# Reading a nanobody's interface with RelE, one change at a time

The target is the bacterial mRNA interferase RelE: MSGKKSGSEGVYTLKFLGKALQDLKKIDFPFQKIIKEKLLILAENPDILKNNITRLSGTDEDYFRLRVGNYRVVFEKKDEQLLILVIRIGHRREVYR

The starting nanobody is: EVQLVESGGGLVQPGRSLTLSCAASGFAVSTSLMGWYRQAPGKQRELVAAILLDELFYADSVKGRFTISRDNAKNSIYLQMNSLRPEDTALYYCAKLGLVGWVDGEVIIRKYWGQGTQVTVSS

Computed backbone of the complex, before any changes:
């Protein structure tokens, strides 16, 4: 294993909940592509995007938010399963609801 | 046919610099997610830098020292490595990453690699 700090030391599997897939399909293709590819970077090494990631506080869930331009991707990182589960995707103002 | 050819590796002393090059064919780097990975002896290959359109991404271990760049006219990407340390010793790979599909919500990823170029940082 590399000497990386906290988090996973392997490549994550990337999976979308049904609602997240629906969210993604509503987004115009140029931005869909950018969101998908940034999620590939996240799955390969989440630490690379850590400055674009905020832990969601004020909820009981252990969720994170990834910034992609004007879009926000809410995801859960399940280190034991090496899984990144995308929960929702929305425009930055809509996701805060 | 996707091909990636890395070059520019070598043996250097700590504190010195190297520039790695990656010539791509069979696709356009300008619209692709491209990255540099490295694999030290006995370790897994790790992504250290990536470029997507106008955004640049770096692992913490190399941030501030390495710079990824792209030359669309030469269909190439580069890795400028400054302030090299012995722990940067590795086989460096140029890569293209693509999402190629879904199966029941799980993303299918394809990665294309070159043969790698060795960087050795040693006194």
């Amino acid at each position: 294993m590399s000497g990386k700090k906290s988090g996973s030391e392997g490549v994550y599997t990337l999976k979308f909940l049904g609602k997240a897939l629906q969210d993604l399909k509503k987004i115009d293709f140029p931005f869909q592509k950018i969101i998908k590819e940034k999620l590939l970077i996240l799955a390969e090494n989440p630490d690379i995007l850590k400055n674009n990631i905020t832990r969601l506080s004020g909820t009981d869930e252990d969720y994170f938010r990834l910034r992609v331009g004007n879009y926000r991707v809410v995801f859960e990182k399940k280190d034991e399963q090496l899984l990144i589960l995308v929960i929702r995707i929305g425009h930055r103002r809509e996701v805060y609801r | 046919e996707v091909q990636l050819v890395e070059s520019g590796g070598g043996l250097v002393q700590p504190g010195r610099s190297l520039t790695l090059s990656c010539a791509a064919s069979g696709f356009a780097v300008s619209t692709s997610l491209m990255g540099w990975y490295r694999q030290a002896p006995g370790k897994q290959r790790e992504l250290v830098a990536a470029i997507l359109l106008d955004e640049l991404f770096y692992a913490d271990s190399v941030k501030g020292r390495f710079t990824i760049s792209r030359d669309n006219a030469k269909n190439s990407i580069y890795l400028q490595m400054n302030s090299l340390r012995p722990e940067d010793t590795a086989l460096y790979y140029c890569a293209k990453l693509g999402l190629v599909g879904w199966v029941d919500g799980e993303v299918i990823i394809r990665k294309y690699w070159g043969q790698g170029t060795q960087v050795t940082v040693s006194s």

The site spans a helical face of RelE, where nonpolar L40, I41 and I48 lie among charged E37, K38 and E44, and a neighboring strand running from T13 to F16. The nanobody meets the helices with all three CDR loops and part of its framework, while CDR3 also pairs with the strand through backbone hydrogen bonds.

All structures and binding changes here are computed, and none has been checked by experiment. Residues are numbered sequentially along each chain, without an antibody numbering scheme. Each variant is made from the current lead, initially the starting design.

## L97K

L97, in the nanobody's CDR3, rests against RelE's E44. Swap in lysine and the binder is predicted to bind much like the starting design, which stays the lead.

The lysine forms a salt bridge with E44, but the pose shifts and the binder's K111 stops packing against that same glutamate. The gain and loss may cancel.

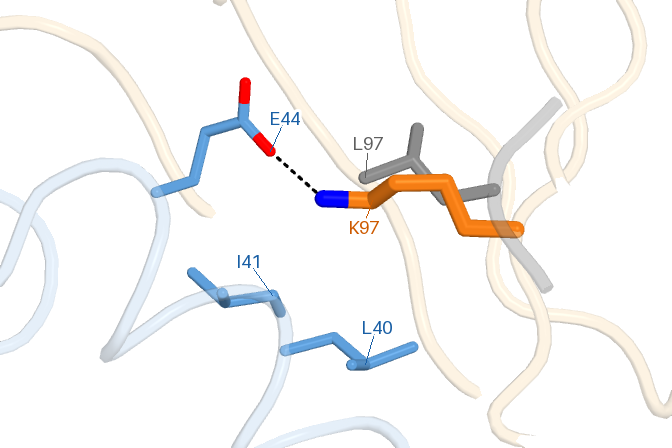
L97K beside RelE's L40, I41 and E44, with the old side chain in gray, the new one in orange and target residues in blue. The close-ups each come from a single predicted structure, whose polar contacts are dashed; the text follows the consensus of the predictions, so the two can differ.

## Y58L

Y58 in CDR2 only grazes the target's I48. The Y58L variant is expected to bind about as strongly as the current lead, so tyrosine stays. Leucine makes the same marginal contact, suggesting that neither side chain contributes much.

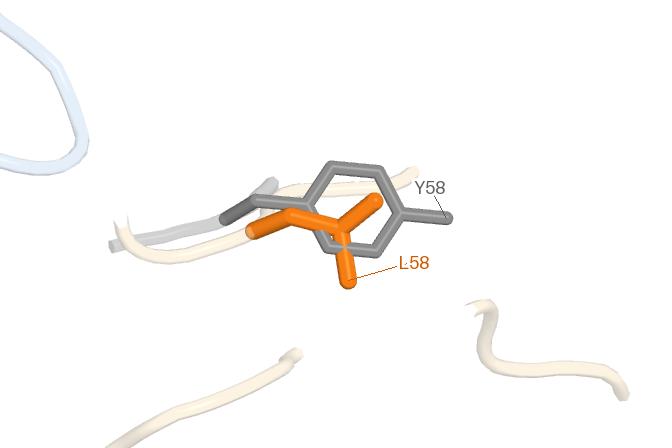
The Y58L change, with no target residue near enough to draw.

## L99F

L99 in CDR3 lies against RelE's K36 and L40. Our model estimates that L99F boosts binding greatly, and this variant becomes the current lead.

Phenylalanine keeps both contacts and also reaches the target's F16. Elsewhere, the binder's W102 picks up RelE's K25, while its K111 loses packing against E44. The larger ring probably fills space between helix and strand that leucine leaves open.

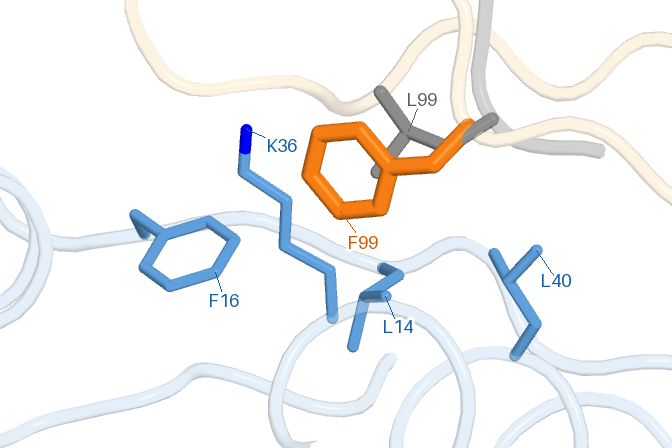
L99F among RelE's L14, F16, K36 and L40.

## E106I

E106 sits in the strand-pairing stretch of CDR3 and touches the target's T13. The predicted effect of E106I is to improve binding, so it joins L99F in the lead.

Isoleucine leans on RelE's K15 instead. Its branched side chain favors an extended backbone and can cover the hydrocarbon part of a lysine, either of which could explain the gain.

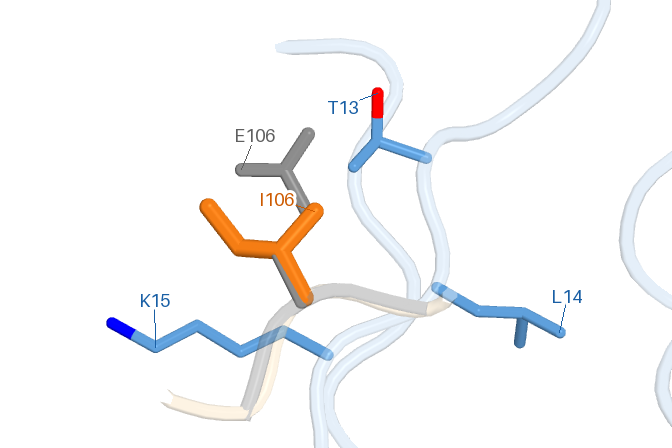
E106I alongside RelE's T13, L14 and K15.

## F57S

F57 in CDR2 nestles among the target's K38, I41, I48 and L49. Put serine there and the modelled binder ends up far weaker, so the lead keeps phenylalanine.

Serine only brushes K38, I48 and L49. The binder's A50 gains a contact with I41, but its F99 and W102 lose RelE's F16 and K25, respectively. A small polar group apparently cannot replace the ring over this largely nonpolar patch.

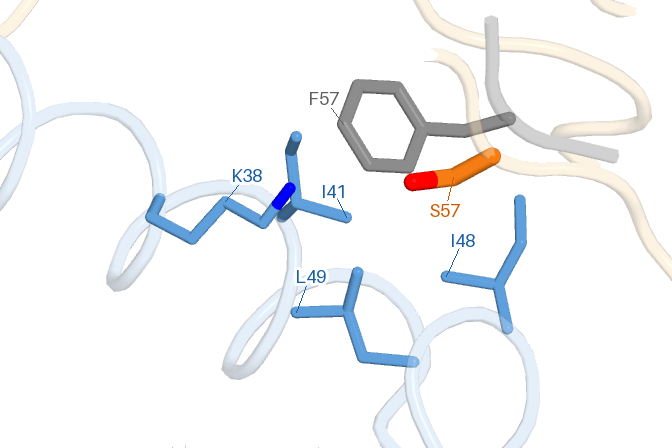
F57S with RelE's K38, I41, I48 and L49.

## L33E

The nanobody's L33, in CDR1, presses against E37, L40 and I41 on the RelE helix. The L33E variant is predicted to bind far less strongly and is set aside.

No reliable pose emerges, so its contacts are unknown. One plausible cause is the cost of placing a negative charge beside an acidic residue and two nonpolar ones.

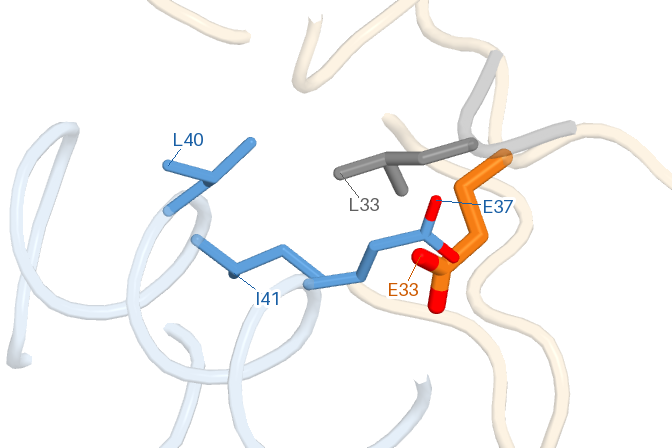
L33E laid onto the earlier design's pose, beside RelE's E37, L40 and I41.

## E55D

E55 in CDR2 forms a salt bridge with the target's K38. Our model estimates that shortening it to aspartate diminishes binding sharply, and glutamate stays.

The salt bridge survives, though the binder's W102 loses touch with RelE's K25. The shorter side chain may hold the bridge in a less favorable geometry, but the contacts do not fully explain so large a drop.

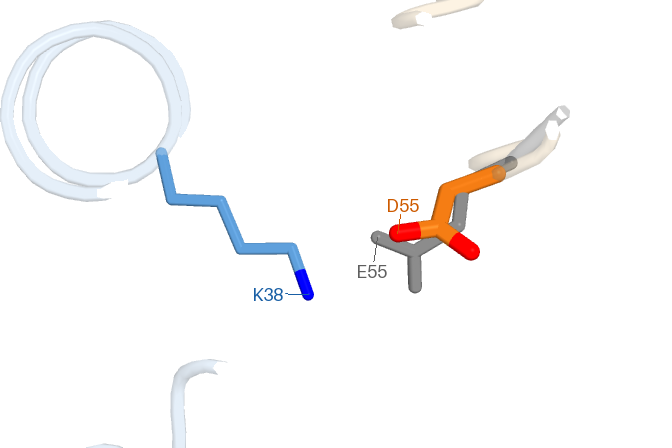
E55D next to RelE's K38.

## K111Q

K111 in CDR3 pairs its positive charge with RelE's E44. What K111Q does to predicted binding is reduce it greatly, so the change is dropped.

Glutamine still hydrogen bonds to E44, but the salt bridge is gone, as is the contact between framework residue L47 and that glutamate. A neutral partner seems a poor substitute for a charged one here.

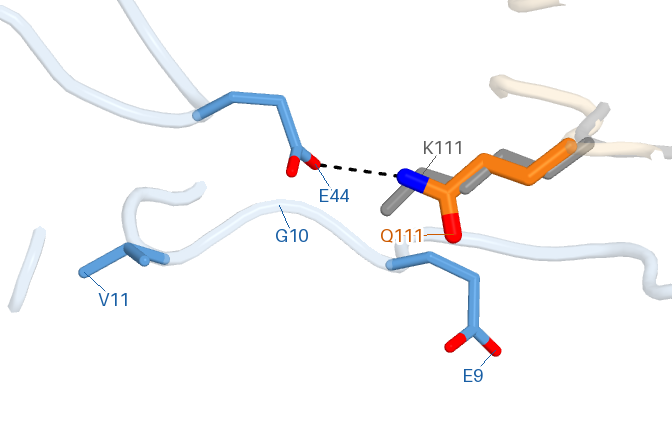
K111Q with RelE's E9, G10, V11 and E44.

## T31Q

T31 in CDR1 makes a backbone hydrogen bond to the target's K33. Swap in glutamine and computed binding ends up about level with the current lead, which keeps threonine. The same bond persists, as one would expect of a contact made through the main chain.

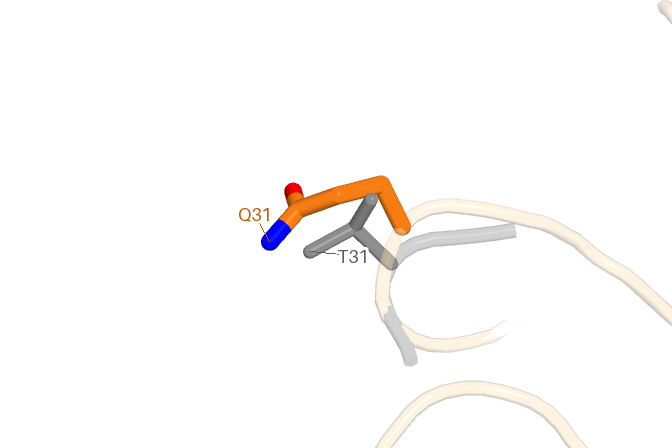
The T31Q change, with no RelE residue close enough to show.

## G98E

G98 in CDR3 makes only glancing contact with RelE's L40. The G98E variant probably binds more strongly, according to the model, and becomes the current lead, carrying L99F and E106I with it.

Glutamate also just skims L40, so direct contacts do not explain the gain. It might restrict a flexible loop or feel a longer-range attraction to the target's lysines.

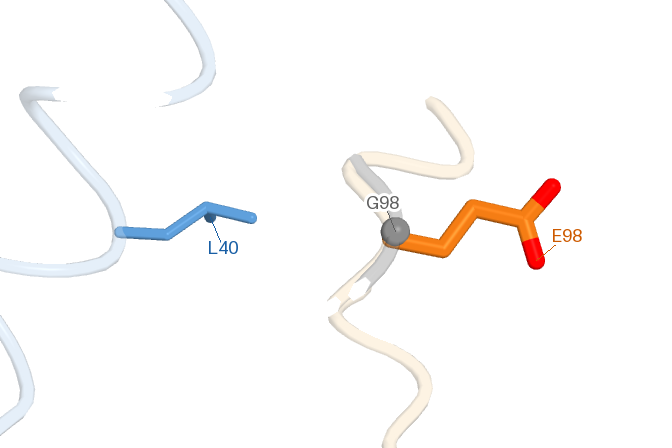
G98E near RelE's L40.

## W102L

W102 in CDR3 lies against the target's L21 and K25. Our model estimates that W102L leaves binding essentially unchanged, and tryptophan is retained.

Leucine gives up those partners and settles against RelE's F16. One patch of nonpolar contact may simply compensate for the other.

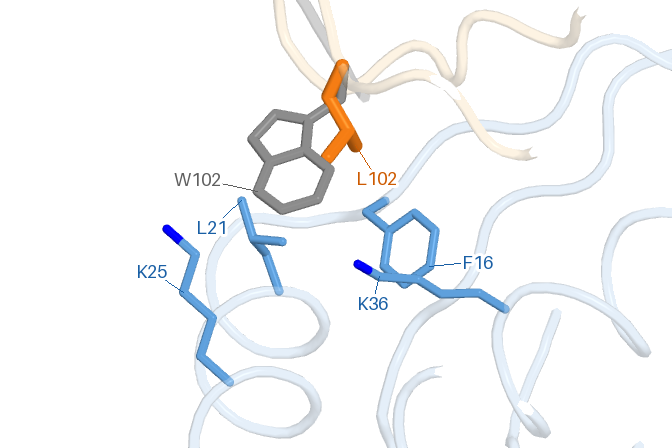
W102L with RelE's F16, L21, K25 and K36.

## F99Y

The lead's F99 touches RelE's F16, K36 and L40, and tyrosine adds a hydroxyl to its ring. The expected effect of F99Y is to reduce binding, so phenylalanine stays.

Tyrosine has the same neighbors, which leaves the loss without an obvious cause in the contacts. Its hydroxyl may be shielded from water without finding a hydrogen bond partner.

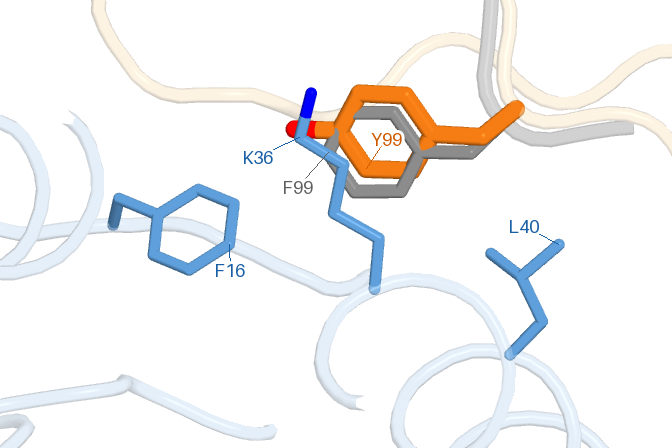
F99Y among RelE's F16, K36 and L40.

## D104E

D104 in CDR3 is just within reach of the target's K15. Lengthen it to glutamate and the binder is predicted to perform like the current lead, which stands. The contact remains faint and the charge is the same, so there is probably little for RelE to distinguish.

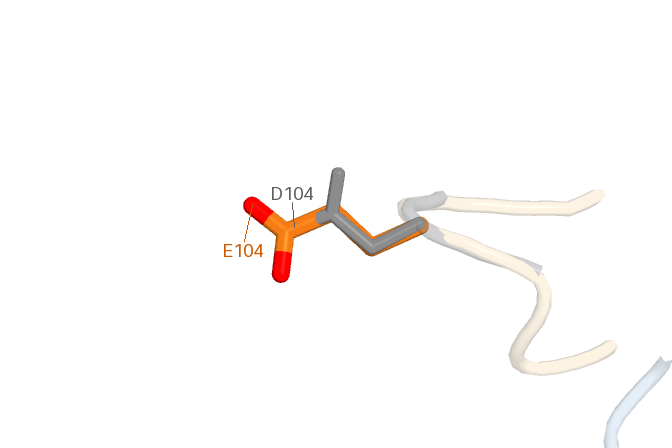
The D104E change, with no target residue within drawing distance.

## L33K

This variant puts a positive charge in place of CDR1's L33, the leucine resting on RelE's E37, L40 and I41. L33K is predicted to bind much less strongly and is not kept.

The lysine retains only L40, and the pose shifts. The binder's T31 loses its hydrogen bond and its Y37 stops packing on the target's E44, while L52 and L53 in CDR2 rearrange their contacts. Even with an acidic neighbor available, a charge seems to fit this spot poorly.

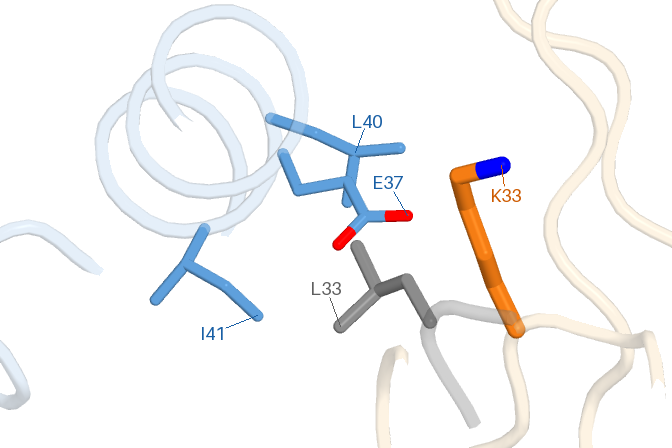
L33K beside RelE's E37, L40 and I41.

## L52I

L52 in CDR2 touches the target's E37. Our model estimates that its isomer, isoleucine, makes no real difference to binding, so leucine remains.

Isoleucine reaches RelE's K38 and I41 as well as E37. Touching more residues does not necessarily make for a more favorable fit.

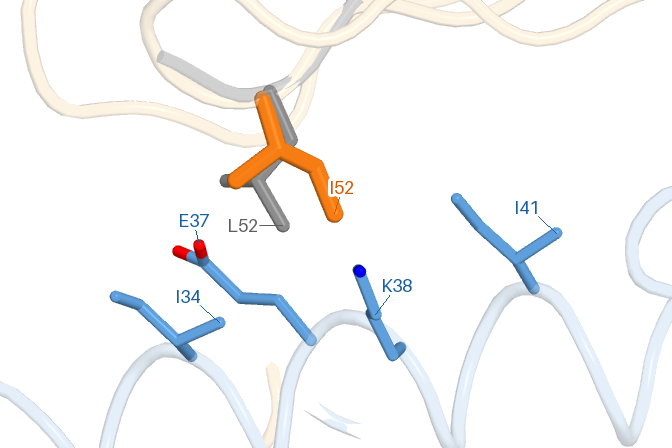
L52I with RelE's I34, E37, K38 and I41.

## L33N

Here the binder's L33, in contact with RelE's E37, L40 and I41, becomes asparagine, which is similar in size but polar. What L33N does to computed binding is reduce it steeply, and the lead is unchanged.

Asparagine touches and hydrogen bonds to E37 but loses L40 and I41. CDR2 gains some contacts, yet the binder's T31 loses its hydrogen bond and its F99 parts from the target's F16 and L40. Together with the glutamate and lysine variants, this suggests that the position needs nonpolar character, and that being uncharged is not enough.

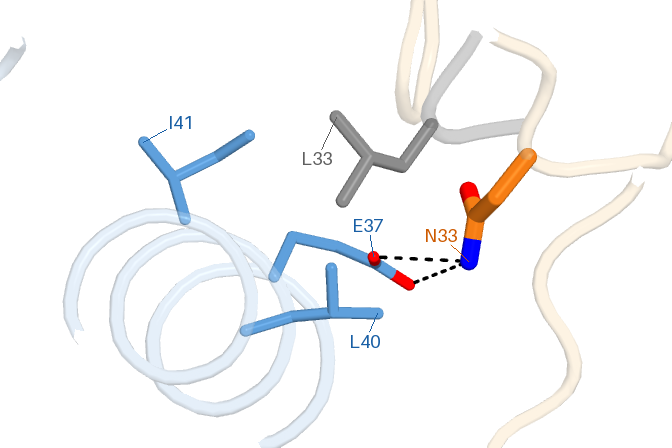
L33N beside RelE's E37, L40 and I41.

## The resulting design

The best design combines G98E, L99F and E106I, all in CDR3. It is predicted to bind far better than the start, and its interface is modelled with confidence.

Its sequence is: EVQLVESGGGLVQPGRSLTLSCAASGFAVSTSLMGWYRQAPGKQRELVAAILLDELFYADSVKGRFTISRDNAKNSIYLQMNSLRPEDTALYYCAKLEFVGWVDGIVIIRKYWGQGTQVTVSS

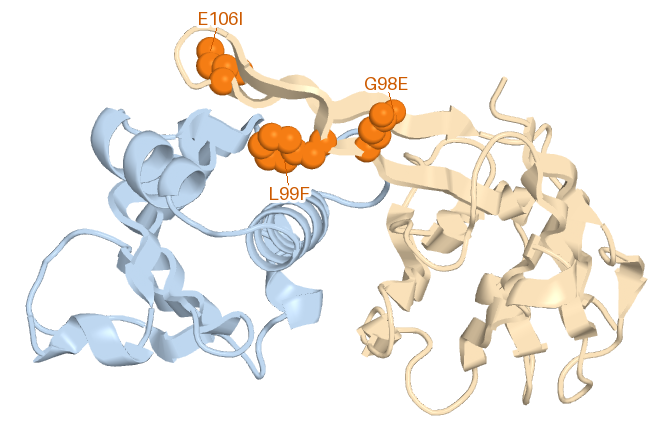
The final complex, with RelE in pale blue, the nanobody in pale orange and the side chains changed by G98E, L99F and E106I as orange spheres.

## What RelE wants from a binder

The predictions favor a nonpolar core on the nanobody: leucine at 33 over RelE's L40 and I41, phenylalanine at 57 over I41, I48 and L49, and phenylalanine at 99 between the helix and F16. Around it they favor salt bridges from the binder's E55 to the target's K38 and from its K111 to E44. CDR3 pairs with the target strand and does better with isoleucine at 106 and, for less clear reasons, glutamate at 98.

Binder positions 31, 52, 58, 97, 102 and 104 each tolerate the one change tried, with no predicted gain. The changes to avoid, by these predictions, are charged or polar residues at 33, a small polar residue at 57, a ring hydroxyl at 99, a shorter acid at 55 and loss of the positive charge at 111.